The target was ribosome hibernation promoting factor from Opitutus.

Target sequence: MNTNPDDLASKLILQGVHVELTPAMQDVIRDKFGVLLRHNEWIIRLNIRLNKDQARGRQNHFTATGHIEIGGPDLVAHVESDDAYSALDGLVDKLDKLLRDRHERRKDKRNHPEDIEIDAPLPKIPGR

Starting minibinder sequence: SIREIVRRLLRLFERLGKKSKQMAHRLRWFLEAAKKGHARESYEDMIEALERLKREGYDPELIEEIMRLVRELFEELEQ

This is the structural model for those sequences.
């Protein structure tokens, strides 16, 4: 099926736990995390969850969790903050770093071939 | 100009101590949401967050100045 860039959006799963994701938040989340999908075409699925912790008294507490299904081992990160937007921005940065670190493993193997890490069978990062 | 208003907001946010970084994140989200056609919703969310800071004890005169600039930014984005 040949469709527009909305096919990348179908890989993105958004979930709010004890918080409703407003239309504005959903659209911006799709934009921010969609960059990760466009630059890493091998991603199978990107799950983003924002959880509001009801047990923190008067101060809000949020945990943003990201789970990337990709060729090879999954990538998982979480960020805690008293502000939902800060948690989501931190999560984007952490997931981007995890994706770049996966790519950097090829550089480490080239410098130390006898110390090859066990994740050598990972597919190459897509060209975009 | 939008760029000038954003610069002024970032300077004022520095006077919010531990909330400075979080308000900068909120400002970026506001600008991104406005590009997606959600300027009013995001403006109202920003104002609500600023009112909450006043209730938490932040300087009300500083918060009111920030709110005025956020309104100016919203009006510029709606042009």
């Amino acid at each position: 099926m040949n469709t527009n860039p909305d096919d990348l959006a179908s890989k993105l799963i958004l979930q709010g736990v004890h918080v409703e994701l407003t239309p504005a938040m959903q659209d911006v989340i799709r934009d921010k995390f969609g960059v990760l999908l466009r630059h890493n075409e091998w991603i199978i699925r990107l799950n983003i969850r924002l959880n509001k912790d009801q047990a923190r008294g008067r101060q809000n507490h949020f945990t943003a969790t990201g789970h990337i299904e990709i060729g090879g081992p999954d990538l998982v990160a979480h960020v805690e903050s008293d502000d939902a937007y800060s948690a989501l921005d931190g999560l984007v940065d952490k997931l981007d770093k995890l994706l770049r670190d996966r790519h950097e493993r090829r550089k480490d193997k080239r410098n130390h071939p006898e110390d090859i890490e066990i994740d050598a069978p990972l597919p190459k990062i897509p060209g975009r | 100009s939008i760029r000038e208003i954003v610069r002024r907001l970032l300077r004022l946010f520095e006077r919010l101590g531990k909330k400075s970084k979080q308000m900068a994140h909120r400002l970026r989200w506001f600008l991104e949401a406005a590009k997606k056609g959600h300027a009013r919703e995001s403006y109202e969310d920003m104002i609500e967050a600023l009112e909450r800071l006043k209730r938490e004890g932040y300087d009300p005169e500083l918060i009111e100045e920030i709110m005025r600039l956020v309104r100016e930014l919203f009006e510029e984005l709606e042009q």

None of these binders was made or assayed; all structures and binding effects are computed predictions.

## Trial 1

A33S/E41D changed binder Ala33 (helix 2), which grazed target Ala24 and Val28, and Glu41 (helix 3), which hydrogen-bonded to target Thr22 and the Ala24 backbone while resting against Ala24. The predicted affinity trailed that of the starting design by a wide margin. No reliable binding pose emerged. The shorter aspartate may have reached its partners less easily in this background, but neither mutation was isolated.

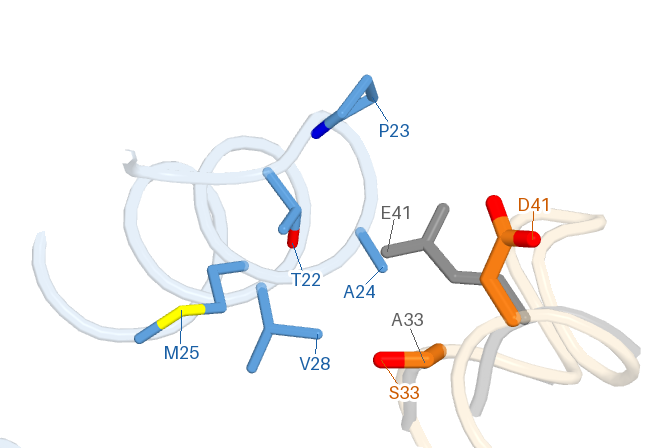
E41D and A33S near target Thr22, Ala24 and Val28, with old side chains gray, new ones orange and target residues blue. Only one of the repeated predictions is pictured each time, with dashes for its possible hydrogen bonds; a bond that most other predictions lack is treated as absent in the text.

## Trial 2

E32K/E41H/E56Y replaced binder Glu41, Glu32 (helix 2), which lay against target Val28 near the like-charged Asp31, and Glu56 (helix 3), which brushed target Gln59. The mutations greatly weakened predicted binding. The binder could not be placed with confidence, possibly because histidine did not reproduce the hydrogen bonds of Glu41.

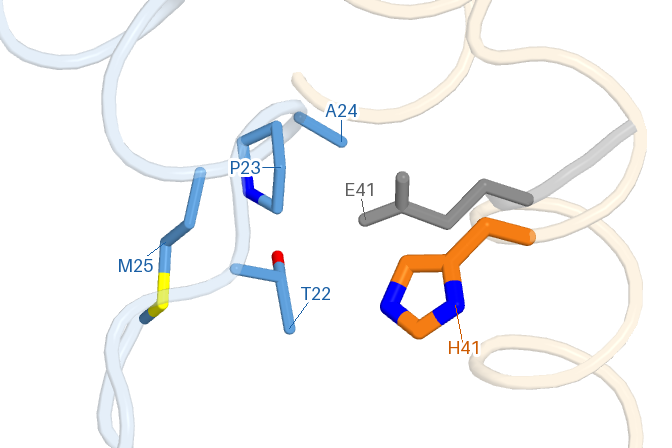
E41H beside target Thr22 and Ala24.

## Trial 3

Q22K/H25R/W29F altered helix 2, where binder Gln22 hydrogen-bonded to target Asp82, and His25 and Trp29 to target Asp89. Trp29 also nestled among target Val28, Ile29, Lys32, Tyr85 and Leu88. Modelled binding deteriorated sharply. No dependable pose was found. Phenylalanine lacks both the breadth and the NH donor of tryptophan, a plausible cost that could not be separated from the other changes.

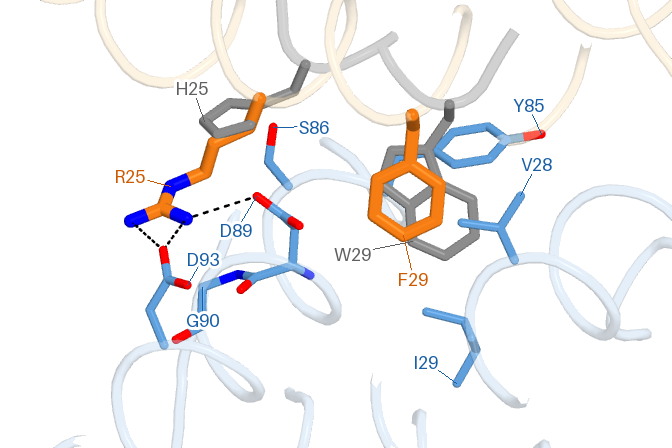
W29F and H25R with target Val28, Tyr85, Ser86 and Asp89.

## Trial 4

E41R/S42I/D45E/E56Q changed binder Glu41 and three other helix 3 residues. Asp45 had contacted and hydrogen-bonded to target Tyr85, while Ser42 and Glu56 skimmed target Ala24 and Gln59, respectively. Once these mutations were introduced, the predicted interaction weakened markedly.

Binder Ile42 settled against target Ala24 and Glu45 kept the bond to target Tyr85, but Arg41 only grazed Ala24 and Gln56 had no lasting partner. Contacts also shifted elsewhere, with binder Gln22 losing its bond to target Asp82. Replacing a hydrogen-bond acceptor with a long, positive donor at position 41 probably contributed.

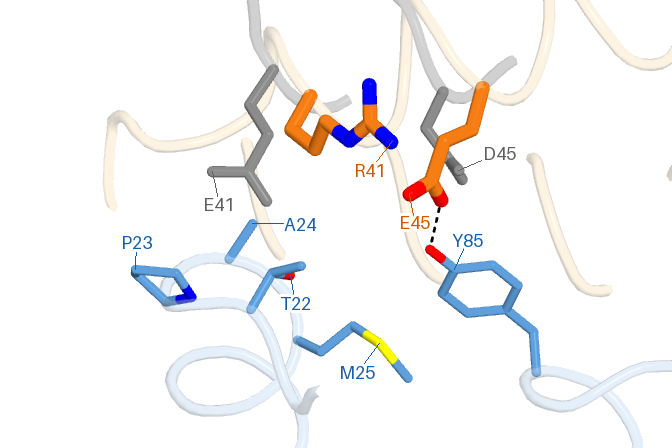
E41R and D45E near target Thr22, Ala24 and Tyr85.

## Trial 5

H25E/E32A replaced two binder residues in helix 2: His25, which lay against target Ser86 and bonded to Asp89, and Glu32, which sat on target Val28 close to Asp31. The predicted affinity exceeded that of the starting design, and this variant became the working design.

Binder Ala32 retained the Val28 contact without a negative charge. Glu25 hydrogen-bonded to target Ser86 but brought its own charge near Asp89. Relief of repulsion at position 32 was a plausible source of the gain, although the new bond may also have helped.

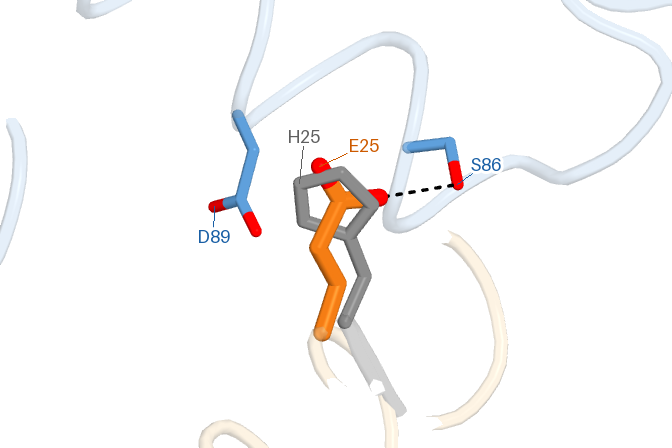
H25E beside target Ser86 and Asp89.

## Trial 6

Q22L/E41H/D45Y exchanged the binder side chains that hydrogen-bonded to target Asp82, Thr22 and Tyr85, respectively. The combination severely weakened computed binding. The pose was uncertain, but leucine cannot form a side-chain hydrogen bond, and disturbing polar contacts on helices 2 and 3 together may have compounded the loss.

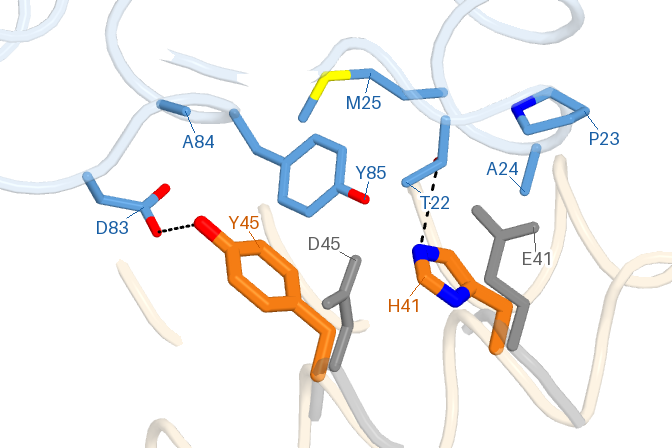
E41H and D45Y with target Thr22, Ala24 and Tyr85.

## Trial 7

Q22N/R26K/E41R changed binder Gln22 and Glu41 along with Arg26 (helix 2), which formed a salt bridge with target Asp83 and leaned on Tyr85. Predicted binding deteriorated steeply relative to the working design. No trustworthy pose resulted. Arginine at position 41 was again a suspect, and lysine at 26 kept the charge but lacked the flat guanidinium group that can suit an aromatic neighbour.

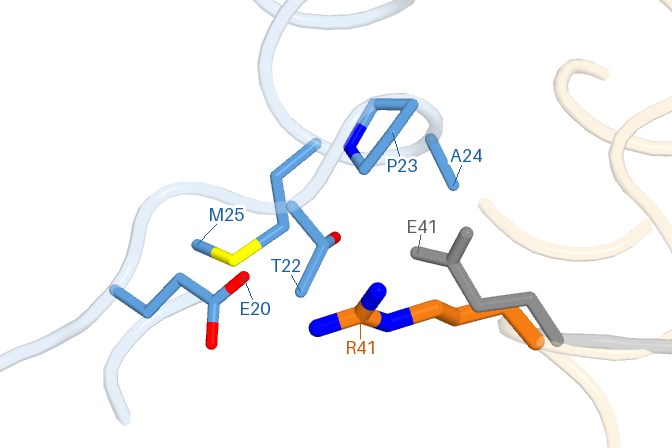
E41R near target Glu20, Thr22 and Ala24, with the variant laid onto the earlier design's pose.

## Trial 8

K18H/Q22N/E25H/D45E altered binder Lys18, a loop residue without a stable target contact, and the residues bonded to target Asp82, Ser86 and Tyr85, respectively. With these mutations in place, the modelled interaction strengthened, and all four entered the working design.

Binder Asn22 hydrogen-bonded to both target Asp82 and Ser86. The restored His25 bonded to target Asp89 and lay against Tyr85 and Ser86. Binder Glu45 kept the Tyr85 bond, and His18 remained unengaged. The gain likely reflected a better match of positions 22 and 25 to this acidic patch, though neither was varied alone.

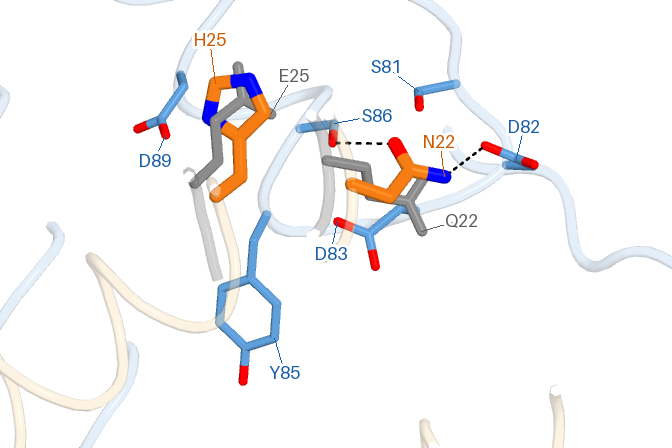
Q22N and E25H with target Asp82, Ser86 and Asp89.

## Trial 9

H25E/R26Y replaced the binder's helix 2 partners of target Asp89 and Asp83. The expected affinity fell far below that of the working design. The binder had no well-defined placement. Glu25 had appeared in an improved variant in trial 5, so loss of the Arg26 salt bridge, perhaps aggravated by the added negative charge, was the likelier cause.

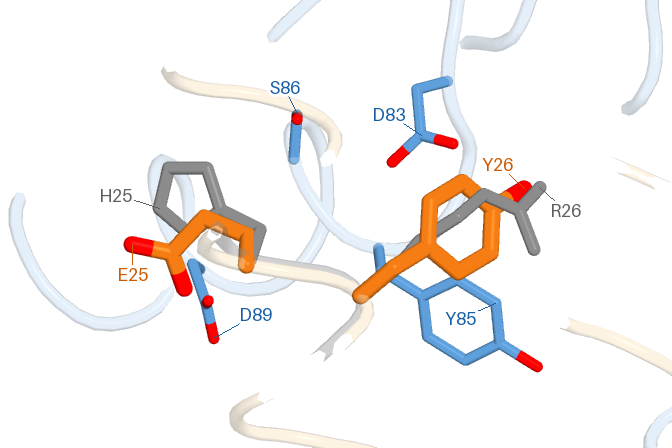
H25E and R26Y near target Asp83, Tyr85 and Asp89, superimposed on the earlier design's pose.

## Trial 10

E41N/E45L/R52H altered helix 3, where binder Glu41 bonded to target Thr22 and Ala24, Glu45 bonded to target Tyr85, and Arg52 brushed target Asn60. The mutations strongly weakened predicted binding. No reliable contacts could be assigned, but removing both carboxylates may have loosened this helix from the target.

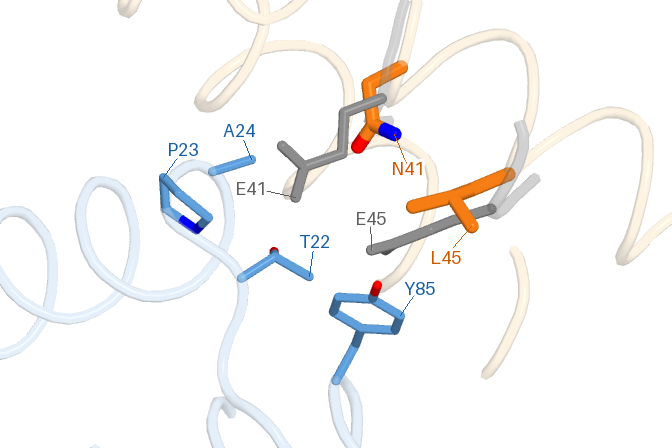
E41N and E45L beside target Thr22, Ala24 and Tyr85.

## Trial 11

R26E/K36I/E45D changed binder Arg26 and Glu45, the partners of target Asp83 and Tyr85, and Lys36 (helix 2), which touched target Asp27 and formed a salt bridge with Asp31. Computed binding deteriorated greatly, and the pose was unresolved. Removing positive charges facing target aspartates, and reversing one of them, probably spoiled the electrostatic match.

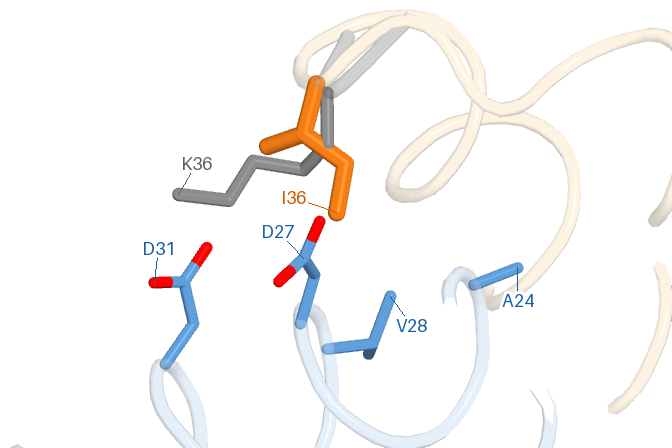
K36I near target Asp27 and Asp31, overlaid on the earlier design's pose.

## Trial 12

R26F/A32S/A33I/K36R ran along helix 2. Binder Arg26 and Lys36 had paired with target Asp83 and Asp31, Ala32 had rested on target Val28, and Ala33 had made only glancing contact. After these substitutions, the predicted interaction was much weaker.

Binder Phe26 still met target Tyr85 but could not pair with Asp83. Ser32 and Arg36 preserved their predecessors' contacts, and Ile33 touched the target only lightly. The binder's loop residue His38 lost its contacts with target Pro23 and Asp27. The missing salt bridge and these loop losses could each have contributed.

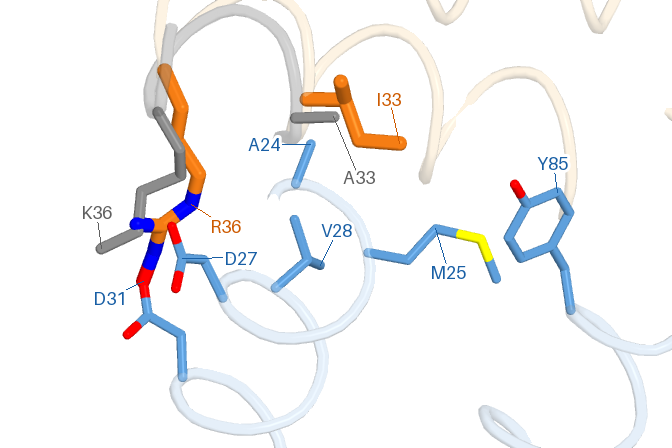
K36R and A33I with target Ala24, Asp27, Val28 and Asp31.

## Trial 13

S42G/E45W/P60K replaced binder Glu45, which hydrogen-bonded to target Tyr85, and two residues without lasting target contacts, Ser42 (helix 3) and Pro60 (helix 4). The predicted affinity far exceeded that of the working design, and all three mutations were carried forward.

Binder Trp45 kept a hydrogen bond to target Tyr85 while packing against Ala24, Met25 and Tyr85. Gly42 and Lys60 stayed out of steady contact, and binder His38 lost touch with target Pro23. The indole probably helped by covering a nonpolar patch while retaining a polar bond, although indirect effects of the other mutations were not excluded.

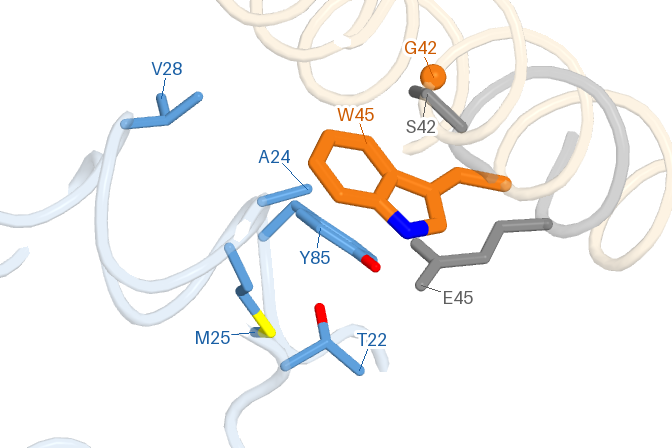
E45W and S42G near target Ala24, Met25 and Tyr85.

## Trial 14

W29F/A32I/H38F changed binder Trp29, lodged between the target's helices, Ala32, on target Val28, and the loop residue His38, which touched target Ala24 and hydrogen-bonded to Asp27. The set drastically weakened modelled binding. No convincing pose remained. Neither phenylalanine could supply the original side-chain hydrogen bond, and isoleucine may have crowded target Val28.

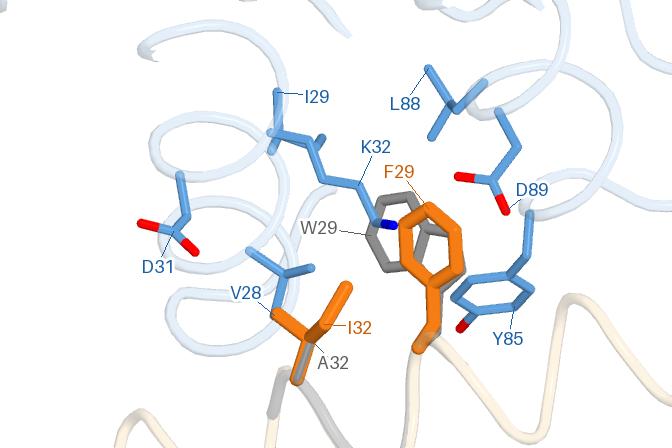
W29F and A32I with target Val28, Tyr85 and Asp89, placed on the earlier design's pose.

## Trial 15

A32G/E41D shortened binder Ala32, which contacted target Val28, and Glu41, which bonded to target Thr22 and lay against Ala24. Predicted binding held roughly steady, and the working design was retained.

Binder Gly32 scarcely reached Val28, and Asp41 kept the Ala24 contact without the Thr22 bond, so that bond appeared dispensable here. The contacts did not explain the contrast with trial 1, where both the background and the accompanying mutation differed.

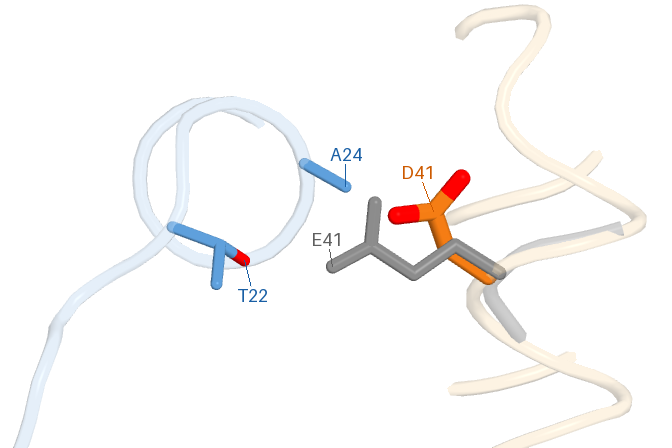
E41D beside target Thr22 and Ala24.

## Trial 16

K19S/R52P replaced binder Lys19 (helix 2), salt-bridged to target Asp82, and Arg52 (helix 3), which skimmed target Arg58 and Asn60. Once the pair was introduced, the predicted interaction persisted essentially unaltered, and neither mutation was adopted. Neither new residue held a target contact, suggesting that the original contacts contributed little.

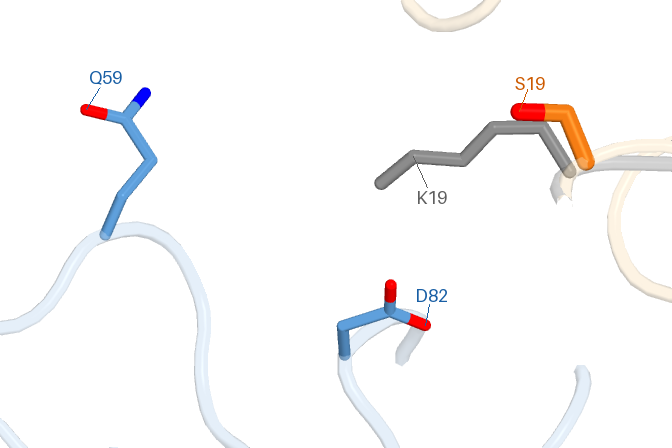
K19S near target Gln59 and Asp82.

## Final design

The best design came from trial 13 and was predicted to bind far better than the start, with a confidently modelled interface. It carried K18H/Q22N/E32A/S42G/D45W/P60K.

Final sequence: SIREIVRRLLRLFERLGHKSKNMAHRLRWFLAAAKKGHAREGYEWMIEALERLKREGYDKELIEEIMRLVRELFEELEQ

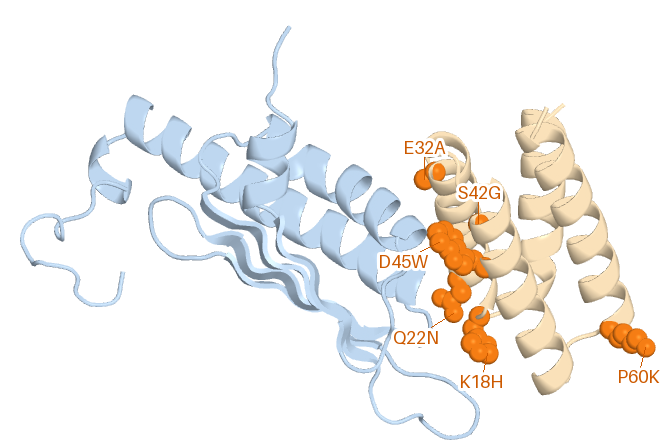
The whole final complex, with the target pale blue, the binder pale orange and side chains that differ from the start as orange spheres.

## Target preferences

The predictions favored two binder tryptophans that combined nonpolar packing with a hydrogen bond. Trp29 lay among target Val28, Ile29, Lys32, Tyr85 and Leu88 and bonded to Asp89, while Trp45 covered target Ala24 and Met25 and bonded to Tyr85.

Around them, the target's acidic surface was best matched by hydrogen-bond donors and positive charges: binder Asn22 for target Asp82 and Ser86, binder His25 and Arg28 for target Asp89, binder Arg26 for target Asp83, and binder Lys36 and His38 near target Asp27. A small, neutral residue suited binder position 32, and an acidic one suited position 41. Binder Lys19 and Arg52 appeared replaceable.

The predictions disfavored variants that put phenylalanine at binder position 29, replaced Arg26 or removed the carboxylate at position 41. Because mutations always came in groups, these preferences for individual positions remained inferences.